Editing a nanobody against a clostridial anti-sigma factor antagonist

Target, an anti-sigma factor antagonist from Clostridia: MLSLSYTSEAQTTILKVAGELDLFTVPEFKAFYEKHKPVNGPVVFDLAGLEFMDSTGVGSLLAIWKDLSQNQQPFSVCNLNEDVYEVLDVMGVPDFLGEEHFKRSPF

Starting nanobody (VHH): QVQLAESGGGLVQPGGSLRLSCSASGGGFLSPVVGWYRQAPGKQRELVASILTFFPNWTNYADSVKGRFTISRDNVEKRVYLEMNNLKPEDTAVYYCNAKRRGKDYWGQGTQVTVSS

Predicted structure:
Amino acid sequence: MLSLSYTSEAQTTILKVAGELDLFTVPEFKAFYEKHKPVNGPVVFDLAGLEFMDSTGVGSLLAIWKDLSQNQQPFSVCNLNEDVYEVLDVMGVPDFLGEEHFKRSPF
Amino acid sequence: QVQLAESGGGLVQPGGSLRLSCSASGGGFLSPVVGWYRQAPGKQRELVASILTFFPNWTNYADSVKGRFTISRDNVEKRVYLEMNNLKPEDTAVYYCNAKRRGKDYWGQGTQVTVSS
Repeated sequence: MLSLSYTSEAQTTILKVAGELDLFTVPEFKAFYEKHKPVNGPVVFDLAGLEFMDSTGVGSLLAIWKDLSQNQQPFSVCNLNEDVYEVLDVMGVPDFLGEEHFKRSPF
Repeated sequence: QVQLAESGGGLVQPGGSLRLSCSASGGGFLSPVVGWYRQAPGKQRELVASILTFFPNWTNYADSVKGRFTISRDNVEKRVYLEMNNLKPEDTAVYYCNAKRRGKDYWGQGTQVTVSS
């Protein structure tokens, strides 16, 4: 089950992703992002509620984050729990995109 | 312990091509992020290209090399390559293979690339 929300605050877009991001839920996530994706301004991915992610889920996030980087659009990923951060870290995502984008829980 | 080995550097004329290769010793281990950096005399080491080994379609390039350089991975040989085409004198530098794992960098000894007429 995937839960998604979108808010805009002070020109910053906050996207909350909760539940499971995997082979079965990635199509729903992609549709949501395309509907709400910001044209400009910083984007925050709040992953506090994300409980599970497989390689398909990682791939969907990579596509978005790489696109933001290519468009020189600032982004950050926050509230990463230990299990979700481990999935990203094992696949080299923070090392590839820049560790400064990734903030771990609990803060 | 990961040890990186570069090969393929040399002297080439402007407009020429070279192919750099990087491998890891110690049983073929290759970190999830591998890339190439270069350092010209008097300059800071800069990223040239990088690739995710689990997702090899995901690459980064410095703006100065886009369209001329291609990073790729050979899944069979567990090697990472840098194809350098249309070389320019400003590409002259020592090129270093880099591997990243869990925030830690591993470096090769470097290979000299010289582009001169």

The site was a largely helical surface of the target, with a hydrophobic patch formed by Val58, Leu62, Met91 and Phe96 around Gly92. Lys66 bordered the patch, as did the acidic Glu86, Asp89 and Asp95. The nanobody covered the patch with CDR1 and CDR2 and met the acidic residues with CDR3. Residues are numbered sequentially along each chain, not by an antibody scheme.

All structures and affinity changes here were predicted by computer, and none was measured at the bench. Every edit was in the nanobody, and each mutant was compared with the parent, the best design up to that point.

1. Thr59Phe/Arg102Met/Gly103Asp was expected to reduce affinity greatly. In the parent, CDR3 Arg102 formed salt bridges with the target's Glu86 and Asp89, while the backbones of Gly103 and CDR2 Thr59 hydrogen-bonded to target Asp95 and Lys66, respectively. The mutant could not be placed reliably. Removing a positive charge and adding a negative one beside an acidic surface was a plausible cause.

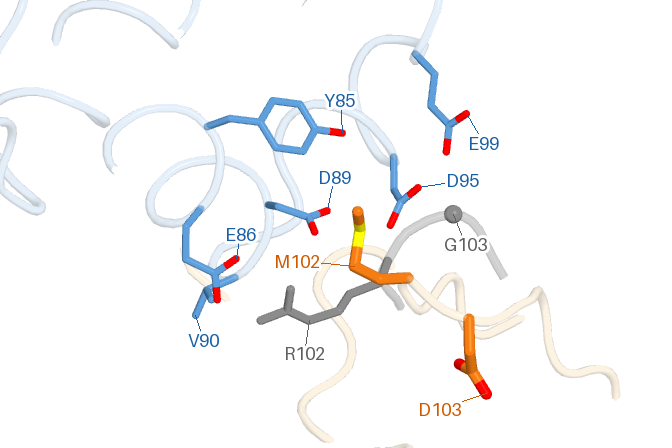
Arg102Met and Gly103Asp laid onto the parent's pose near target Glu86, Asp89 and Asp95, with old side chains gray, new ones orange and target residues blue. Dashes in these pictures mark polar contacts in a single prediction; the text follows the consensus of the predictions, so the two can differ.

2. Ser50Thr/Phe55Leu/Lys100Arg left predicted affinity essentially unchanged, and the parent was kept. CDR2 Phe55 had lain against the target's Val58, Leu62 and Met91, but the smaller leucine reached only Met91. Arg100 rested on target Asp95 as lysine had, and Thr50, like serine, only grazed target Phe96. Other nanobody residues lost some packing, perhaps offset by new contacts from Trp58 to target Gly59 and from Gly103 to target Glu99.

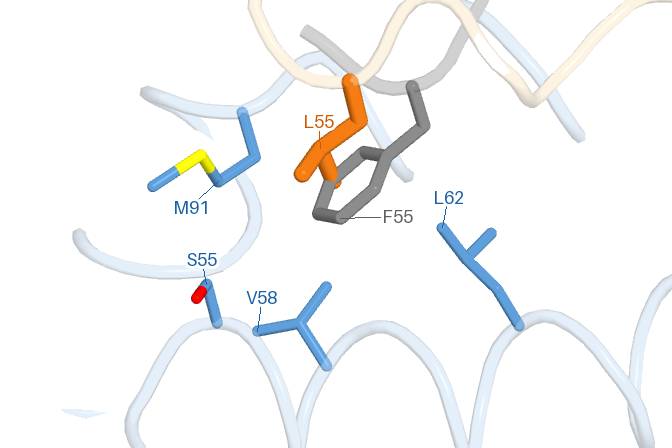
Phe55Leu with target Ser55, Val58, Leu62 and Met91.

3. With Arg101His/Gly103Asp, affinity was expected to fall. Arg101 had only brushed the target's Asp95, whereas the Gly103 backbone hydrogen-bonded to it. The mutant's position on the target was uncertain. Both edits made CDR3 less positive, and Asp103 may have been repelled by the target's carboxylates.

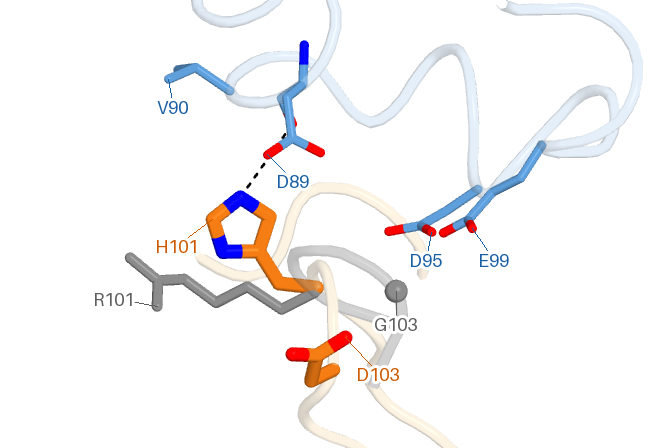
Arg101His and Gly103Asp with target Asp89, Asp95 and Glu99.

4. A large drop in affinity was predicted for Pro32Ile/Gly103His. CDR1 Pro32 had sat against the target's Met91 and Gly92, and no dependable binding mode remained. Proline restrains a backbone and glycine permits unusual turns, so either edit could have reshaped a contacting loop.

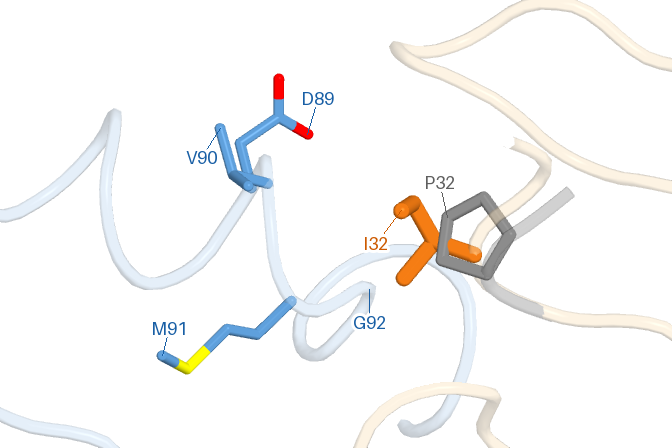
Pro32Ile with target Val90, Met91 and Gly92.

5. Phe54Tyr/Lys100Val was expected to reduce affinity. CDR2 Phe54 had packed against the target's Met91, but tyrosine only skimmed Met91 and Val90, possibly because its hydroxyl suited this nonpolar spot poorly. Val100 still touched target Asp95 but lacked a complementary charge, so either edit could have contributed.

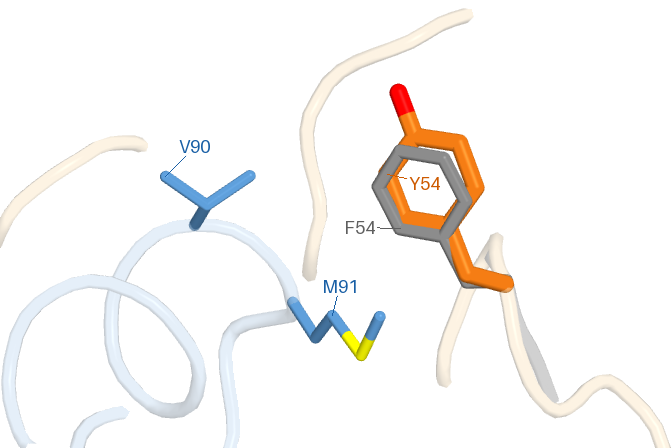
Phe54Tyr with target Val90 and Met91.

6. For Trp58Lys/Thr59Leu, the prediction was a steep loss of affinity. CDR2 Trp58 had covered the target's Leu62, Ala63, Lys66 and Phe96, and the Thr59 backbone bonded to Lys66. The model found no convincing arrangement for the mutant. Lysine probably fitted badly, bringing a charge onto hydrophobic residues and close to another lysine.

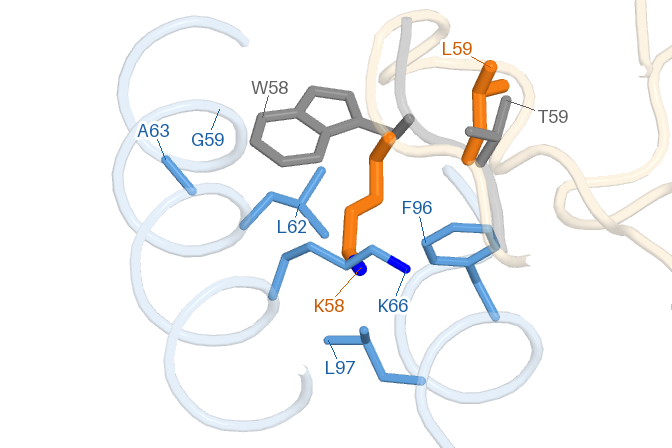
Trp58Lys and Thr59Leu laid onto the parent's pose near target Leu62, Ala63, Lys66 and Phe96.

7. Pro32Leu/Val33Tyr/Phe54Ser was expected to weaken binding severely. The original residues together covered the target's Met91, Gly92, Asp95 and Phe96, and none of those contacts could be confirmed in the mutant. Because target Gly92 has no side chain, CDR1 could approach closely, and larger residues may not have fitted there. Serine also removed a ring from beside Met91.

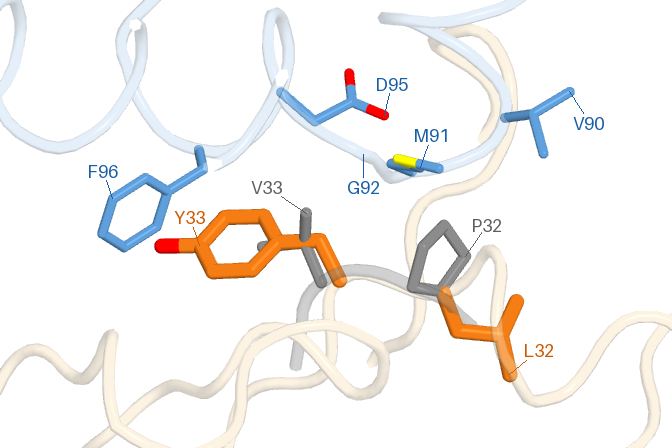
Pro32Leu and Val33Tyr with target Met91, Gly92, Asp95 and Phe96.

8. Thr53Val/Pro56Gly was expected to enhance affinity and became the parent. Neither CDR2 position touched the target consistently, before or after. However, nanobody Phe55 gained packing against target Ser55, and Arg102 against target Val90. The benefit was presumably indirect, perhaps because replacing proline with glycine let the loop settle differently, though the edits were not tested separately.

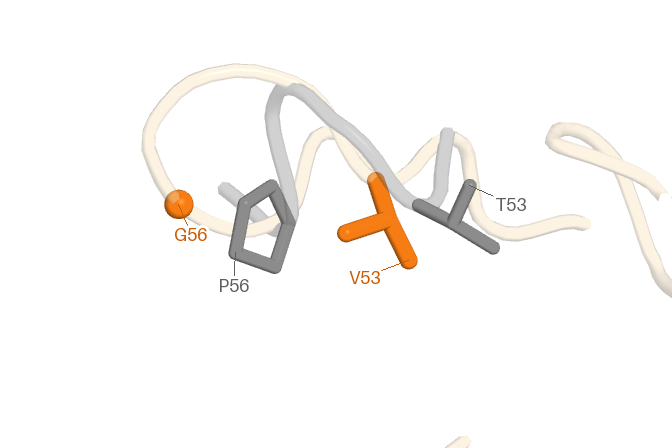
Thr53Val and Pro56Gly, with no target residue close enough to be drawn.

9. Ser50Tyr/Arg102Gly brought a sharp fall in predicted affinity, and the complex was no longer modelled with confidence. Glycine removed the side chain that had paired with the target's Glu86 and Asp89 and leaned on Val90. Tyrosine also added bulk where CDR2 Ser50 had just reached target Phe96, which may have caused crowding.

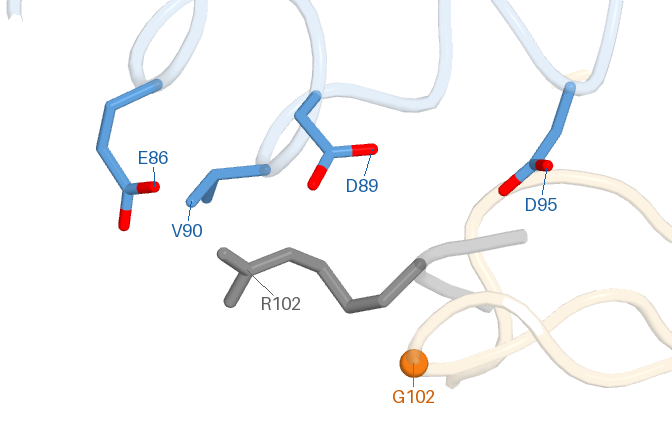
Arg102Gly laid onto the parent's pose near target Glu86, Asp89, Val90 and Asp95.

10. Affinity was expected to decline with Arg101Tyr/Arg102Ile. Ile102 preserved the packing on the target's Asp89 and Val90 and the backbone hydrogen bond to Asp95, but the salt bridges with Glu86 and Asp89 were gone. Tyr101, like the arginine it replaced, made only glancing contact. This suggested that packing alone could not substitute for positive charge in CDR3.

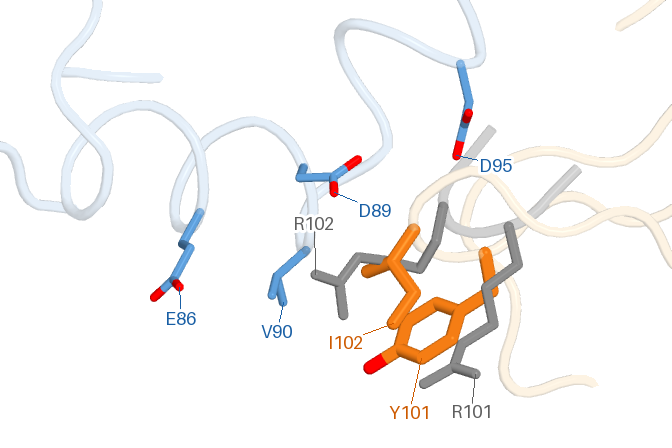
Arg101Tyr and Arg102Ile with target Glu86, Asp89, Val90 and Asp95.

11. Phe54Trp/Arg102Lys was expected to lower affinity. Lys102 kept the salt bridge to the target's Glu86 but lost the one to Asp89, along with the packing on Val90. Arginine's broad guanidinium group may span neighboring carboxylates better than lysine's single amine. Trp54 stayed on target Met91, but both it and nanobody Phe55 lost the parent's contact with target Ser55, so lysine was not the only suspect.

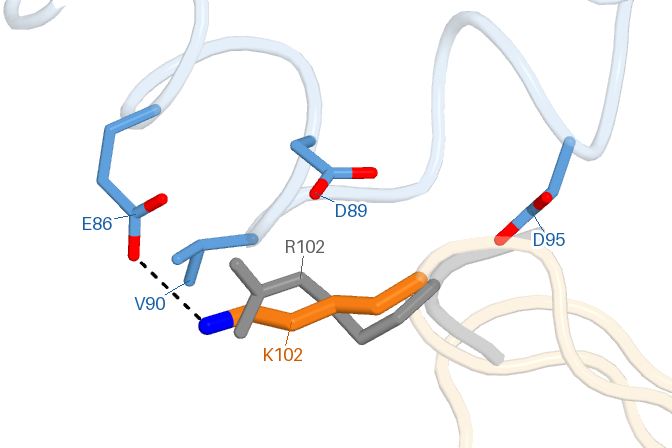
Arg102Lys with target Glu86, Asp89, Val90 and Asp95.

12. Val33Thr/Phe54Val was predicted to bind far more weakly, and its placement was unreliable. Val33 had nestled against the target's Gly92, Asp95 and Phe96, and threonine offered a similar shape with a hydroxyl that could be costly to bury. Valine at 54 was probably too short to replace the ring against target Ser55 and Met91.

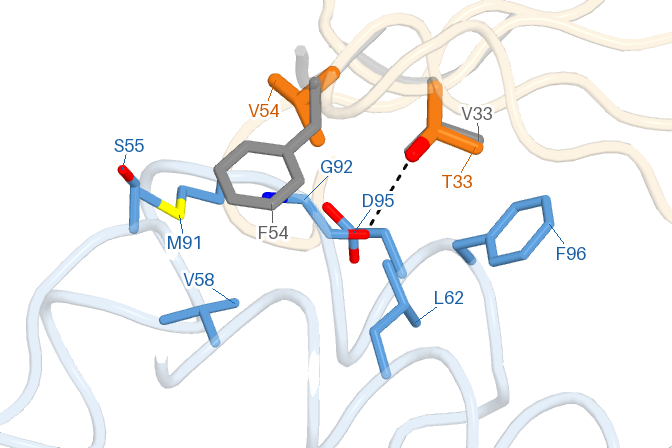
Val33Thr and Phe54Val with target Ser55, Met91, Gly92, Asp95 and Phe96.

13. Much lower affinity was expected of Val33Arg/Ile51Tyr, for which no trustworthy complex emerged. Arginine might in principle have paired with the target's Asp95, but it replaced a compact side chain lying against target Gly92 and Phe96 and may not have had room. Ile51 had hardly touched Phe96, so any effect of tyrosine more likely came through the support of CDR2.

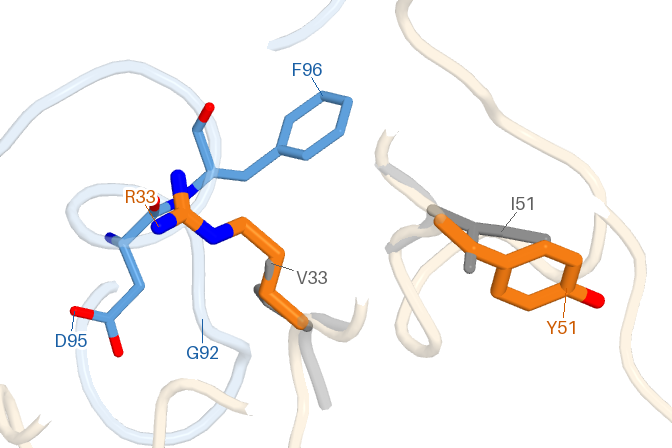
Val33Arg and Ile51Tyr laid onto the parent's pose near target Gly92, Asp95 and Phe96.

14. Ile51Thr/Arg102Ile was expected to reduce affinity drastically, and the nanobody's position became uncertain. Isoleucine again removed the charge facing the target's Glu86 and Asp89. The same edit had accompanied a smaller loss in mutant 10, which hinted that polar Thr51 did additional harm, although Ile51 had scarcely met target Phe96.

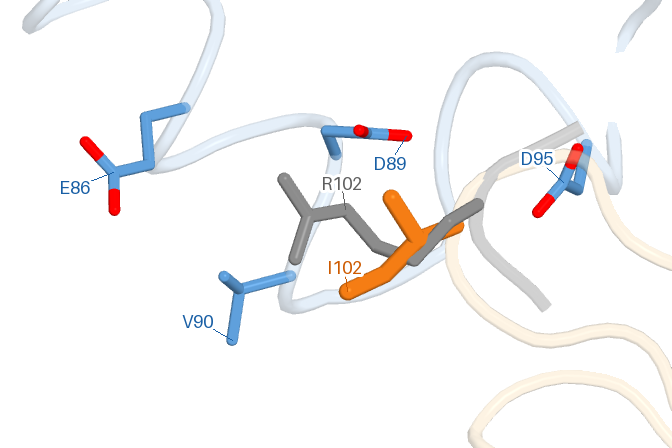
Arg102Ile with target Glu86, Asp89, Val90 and Asp95.

15. Leu30Asn/Trp58Leu/Asp105His was expected to enhance affinity, and all three edits were carried forward. Leu58 retained tryptophan's contacts with the target's Leu62, Lys66 and Phe96 and gave up Ala63, so a smaller hydrophobic residue appeared sufficient. Nanobody Lys100 gained a hydrogen bond to the backbone of target Asp95, while Phe55 lost touch with target Ser55. Positions 30 and 105 made no lasting contact before or after, though removing Asp105 may have made CDR3 a better match for the acidic surface. No edit could be credited alone.

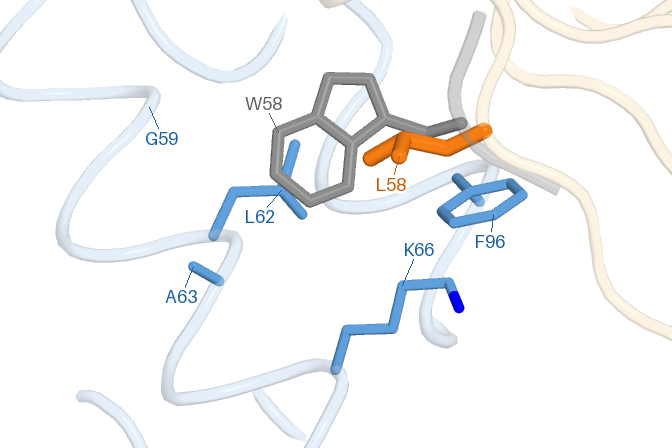
Trp58Leu with target Leu62, Ala63, Lys66 and Phe96.

16. Phe54Val/Phe55Gln/Arg102Tyr caused a major loss of predicted affinity, with no well-defined binding mode. The phenylalanines had together covered the target's Val58, Gly59, Leu62 and Met91, and Arg102 had paired with target Glu86 and Asp89. The edits stripped away both hydrophobic cover and charge pairing, and either loss might have been enough.

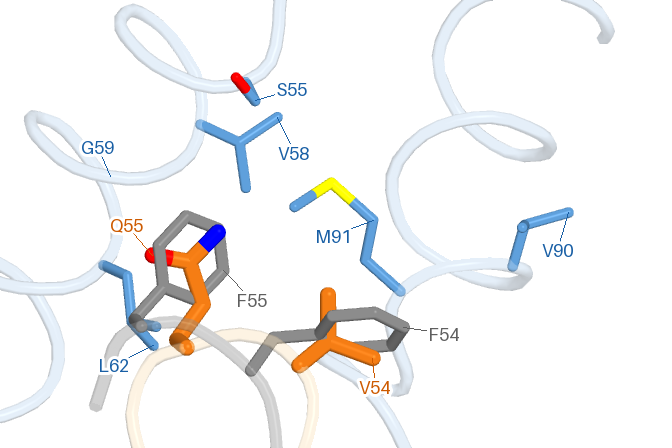
Phe54Val and Phe55Gln with target Val58, Gly59, Leu62 and Met91.

17. For Phe55Met/Leu58Arg, affinity was expected to drop steeply, and the model could not settle the mutant on the target. Flexible methionine replaced the ring lying over target Val58, Gly59, Leu62 and Met91. Since leucine at 55 had been tolerated in mutant 2, arginine was the likelier culprit. Like lysine in mutant 6, it put a positive charge by target Leu62, Phe96 and Lys66.

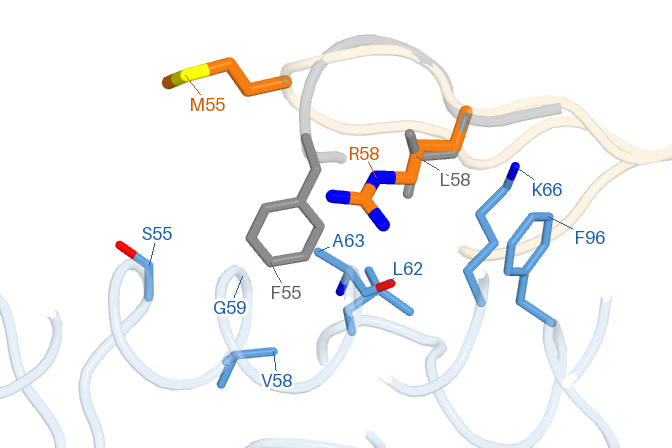
Phe55Met and Leu58Arg laid onto the parent's pose near target Val58, Leu62, Lys66 and Phe96.

18. Ile51Leu/Asn57Gly was expected to enhance affinity and took over as the parent. Leu51 only grazed the target's Phe96, as isoleucine had, and position 57 remained without steady contact. The contacts did not explain the gain. Leucine did preserve the hydrophobic character of position 51, and glycine may have eased the CDR2 turn.

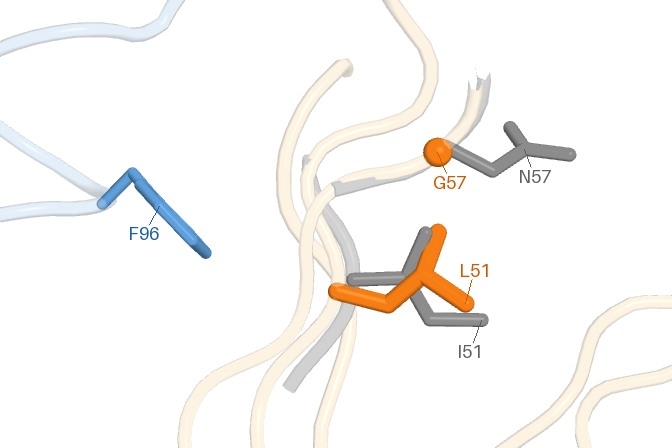
Ile51Leu and Asn57Gly with target Phe96.

19. Gly57Asp/Leu58Trp was expected to reduce affinity, so the parent stood. Tryptophan kept leucine's contacts with the target's Leu62, Lys66 and Phe96 and regained Ala63, while Asp57, like glycine, had no stable target partner. Wider contact thus did not ensure a better prediction. Losing glycine's flexibility, restoring the bulky ring, or both could have been responsible.

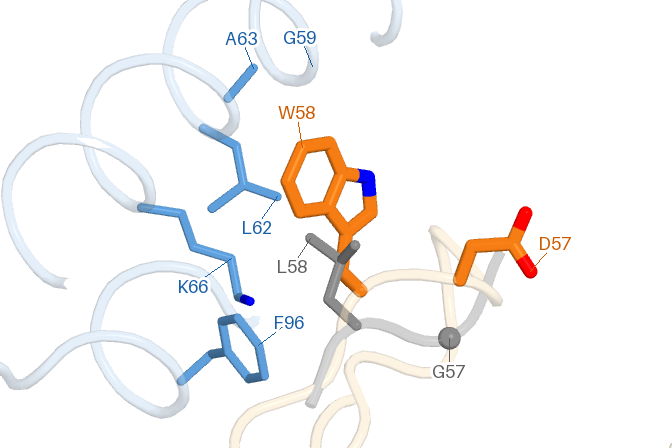
Gly57Asp and Leu58Trp with target Leu62, Ala63, Lys66 and Phe96.

The best design was mutant 18, which carried Leu30Asn/Ile51Leu/Thr53Val/Pro56Gly/Asn57Gly/Trp58Leu/Asp105His. Its interface was modelled with confidence, and it was expected to bind far more strongly than the starting nanobody.

Final sequence: QVQLAESGGGLVQPGGSLRLSCSASGGGFNSPVVGWYRQAPGKQRELVASLLVFFGGLTNYADSVKGRFTISRDNVEKRVYLEMNNLKPEDTAVYYCNAKRRGKHYWGQGTQVTVSS

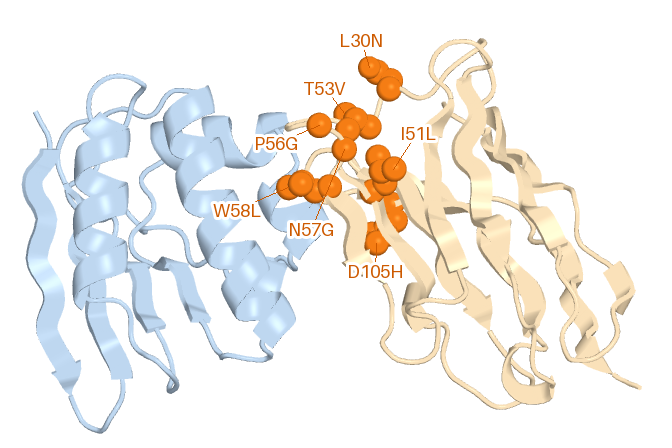
The final complex, with the target pale blue, the nanobody pale orange and the side chains that differ from the start shown as orange spheres.

The predictions favored a binder that covered the target's hydrophobic patch with nonpolar side chains and met its acidic edge with positive charge. In CDR1, compact Pro32 and Val33 suited the close approach to target Gly92. In CDR2, Leu52 lay on target Gly92 and Phe96, Phe54 on Met91, and Phe55 across Val58, Gly59, Leu62 and Met91, while leucine sufficed at 58 against Leu62, Lys66 and Phe96. Framework Asn60 also rested on target Phe96, and the Thr59 backbone bonded to target Lys66. In CDR3, arginine was preferred at 102 for pairing with target Glu86 and Asp89, with Lys100 and the backbones of Arg102 and Gly103 holding target Asp95.

Because edits always came in groups, the evidence on any one position was indirect. Still, the predictions argued against larger or more polar residues at nanobody positions 32 and 33, a positive charge at 58, and any of the tested replacements for Phe54, Arg102 or Gly103. They favored preserving those contacts while adjusting residues that touched the target little or not at all, with aliphatic side chains at 51 and 53 and glycines at 56 and 57.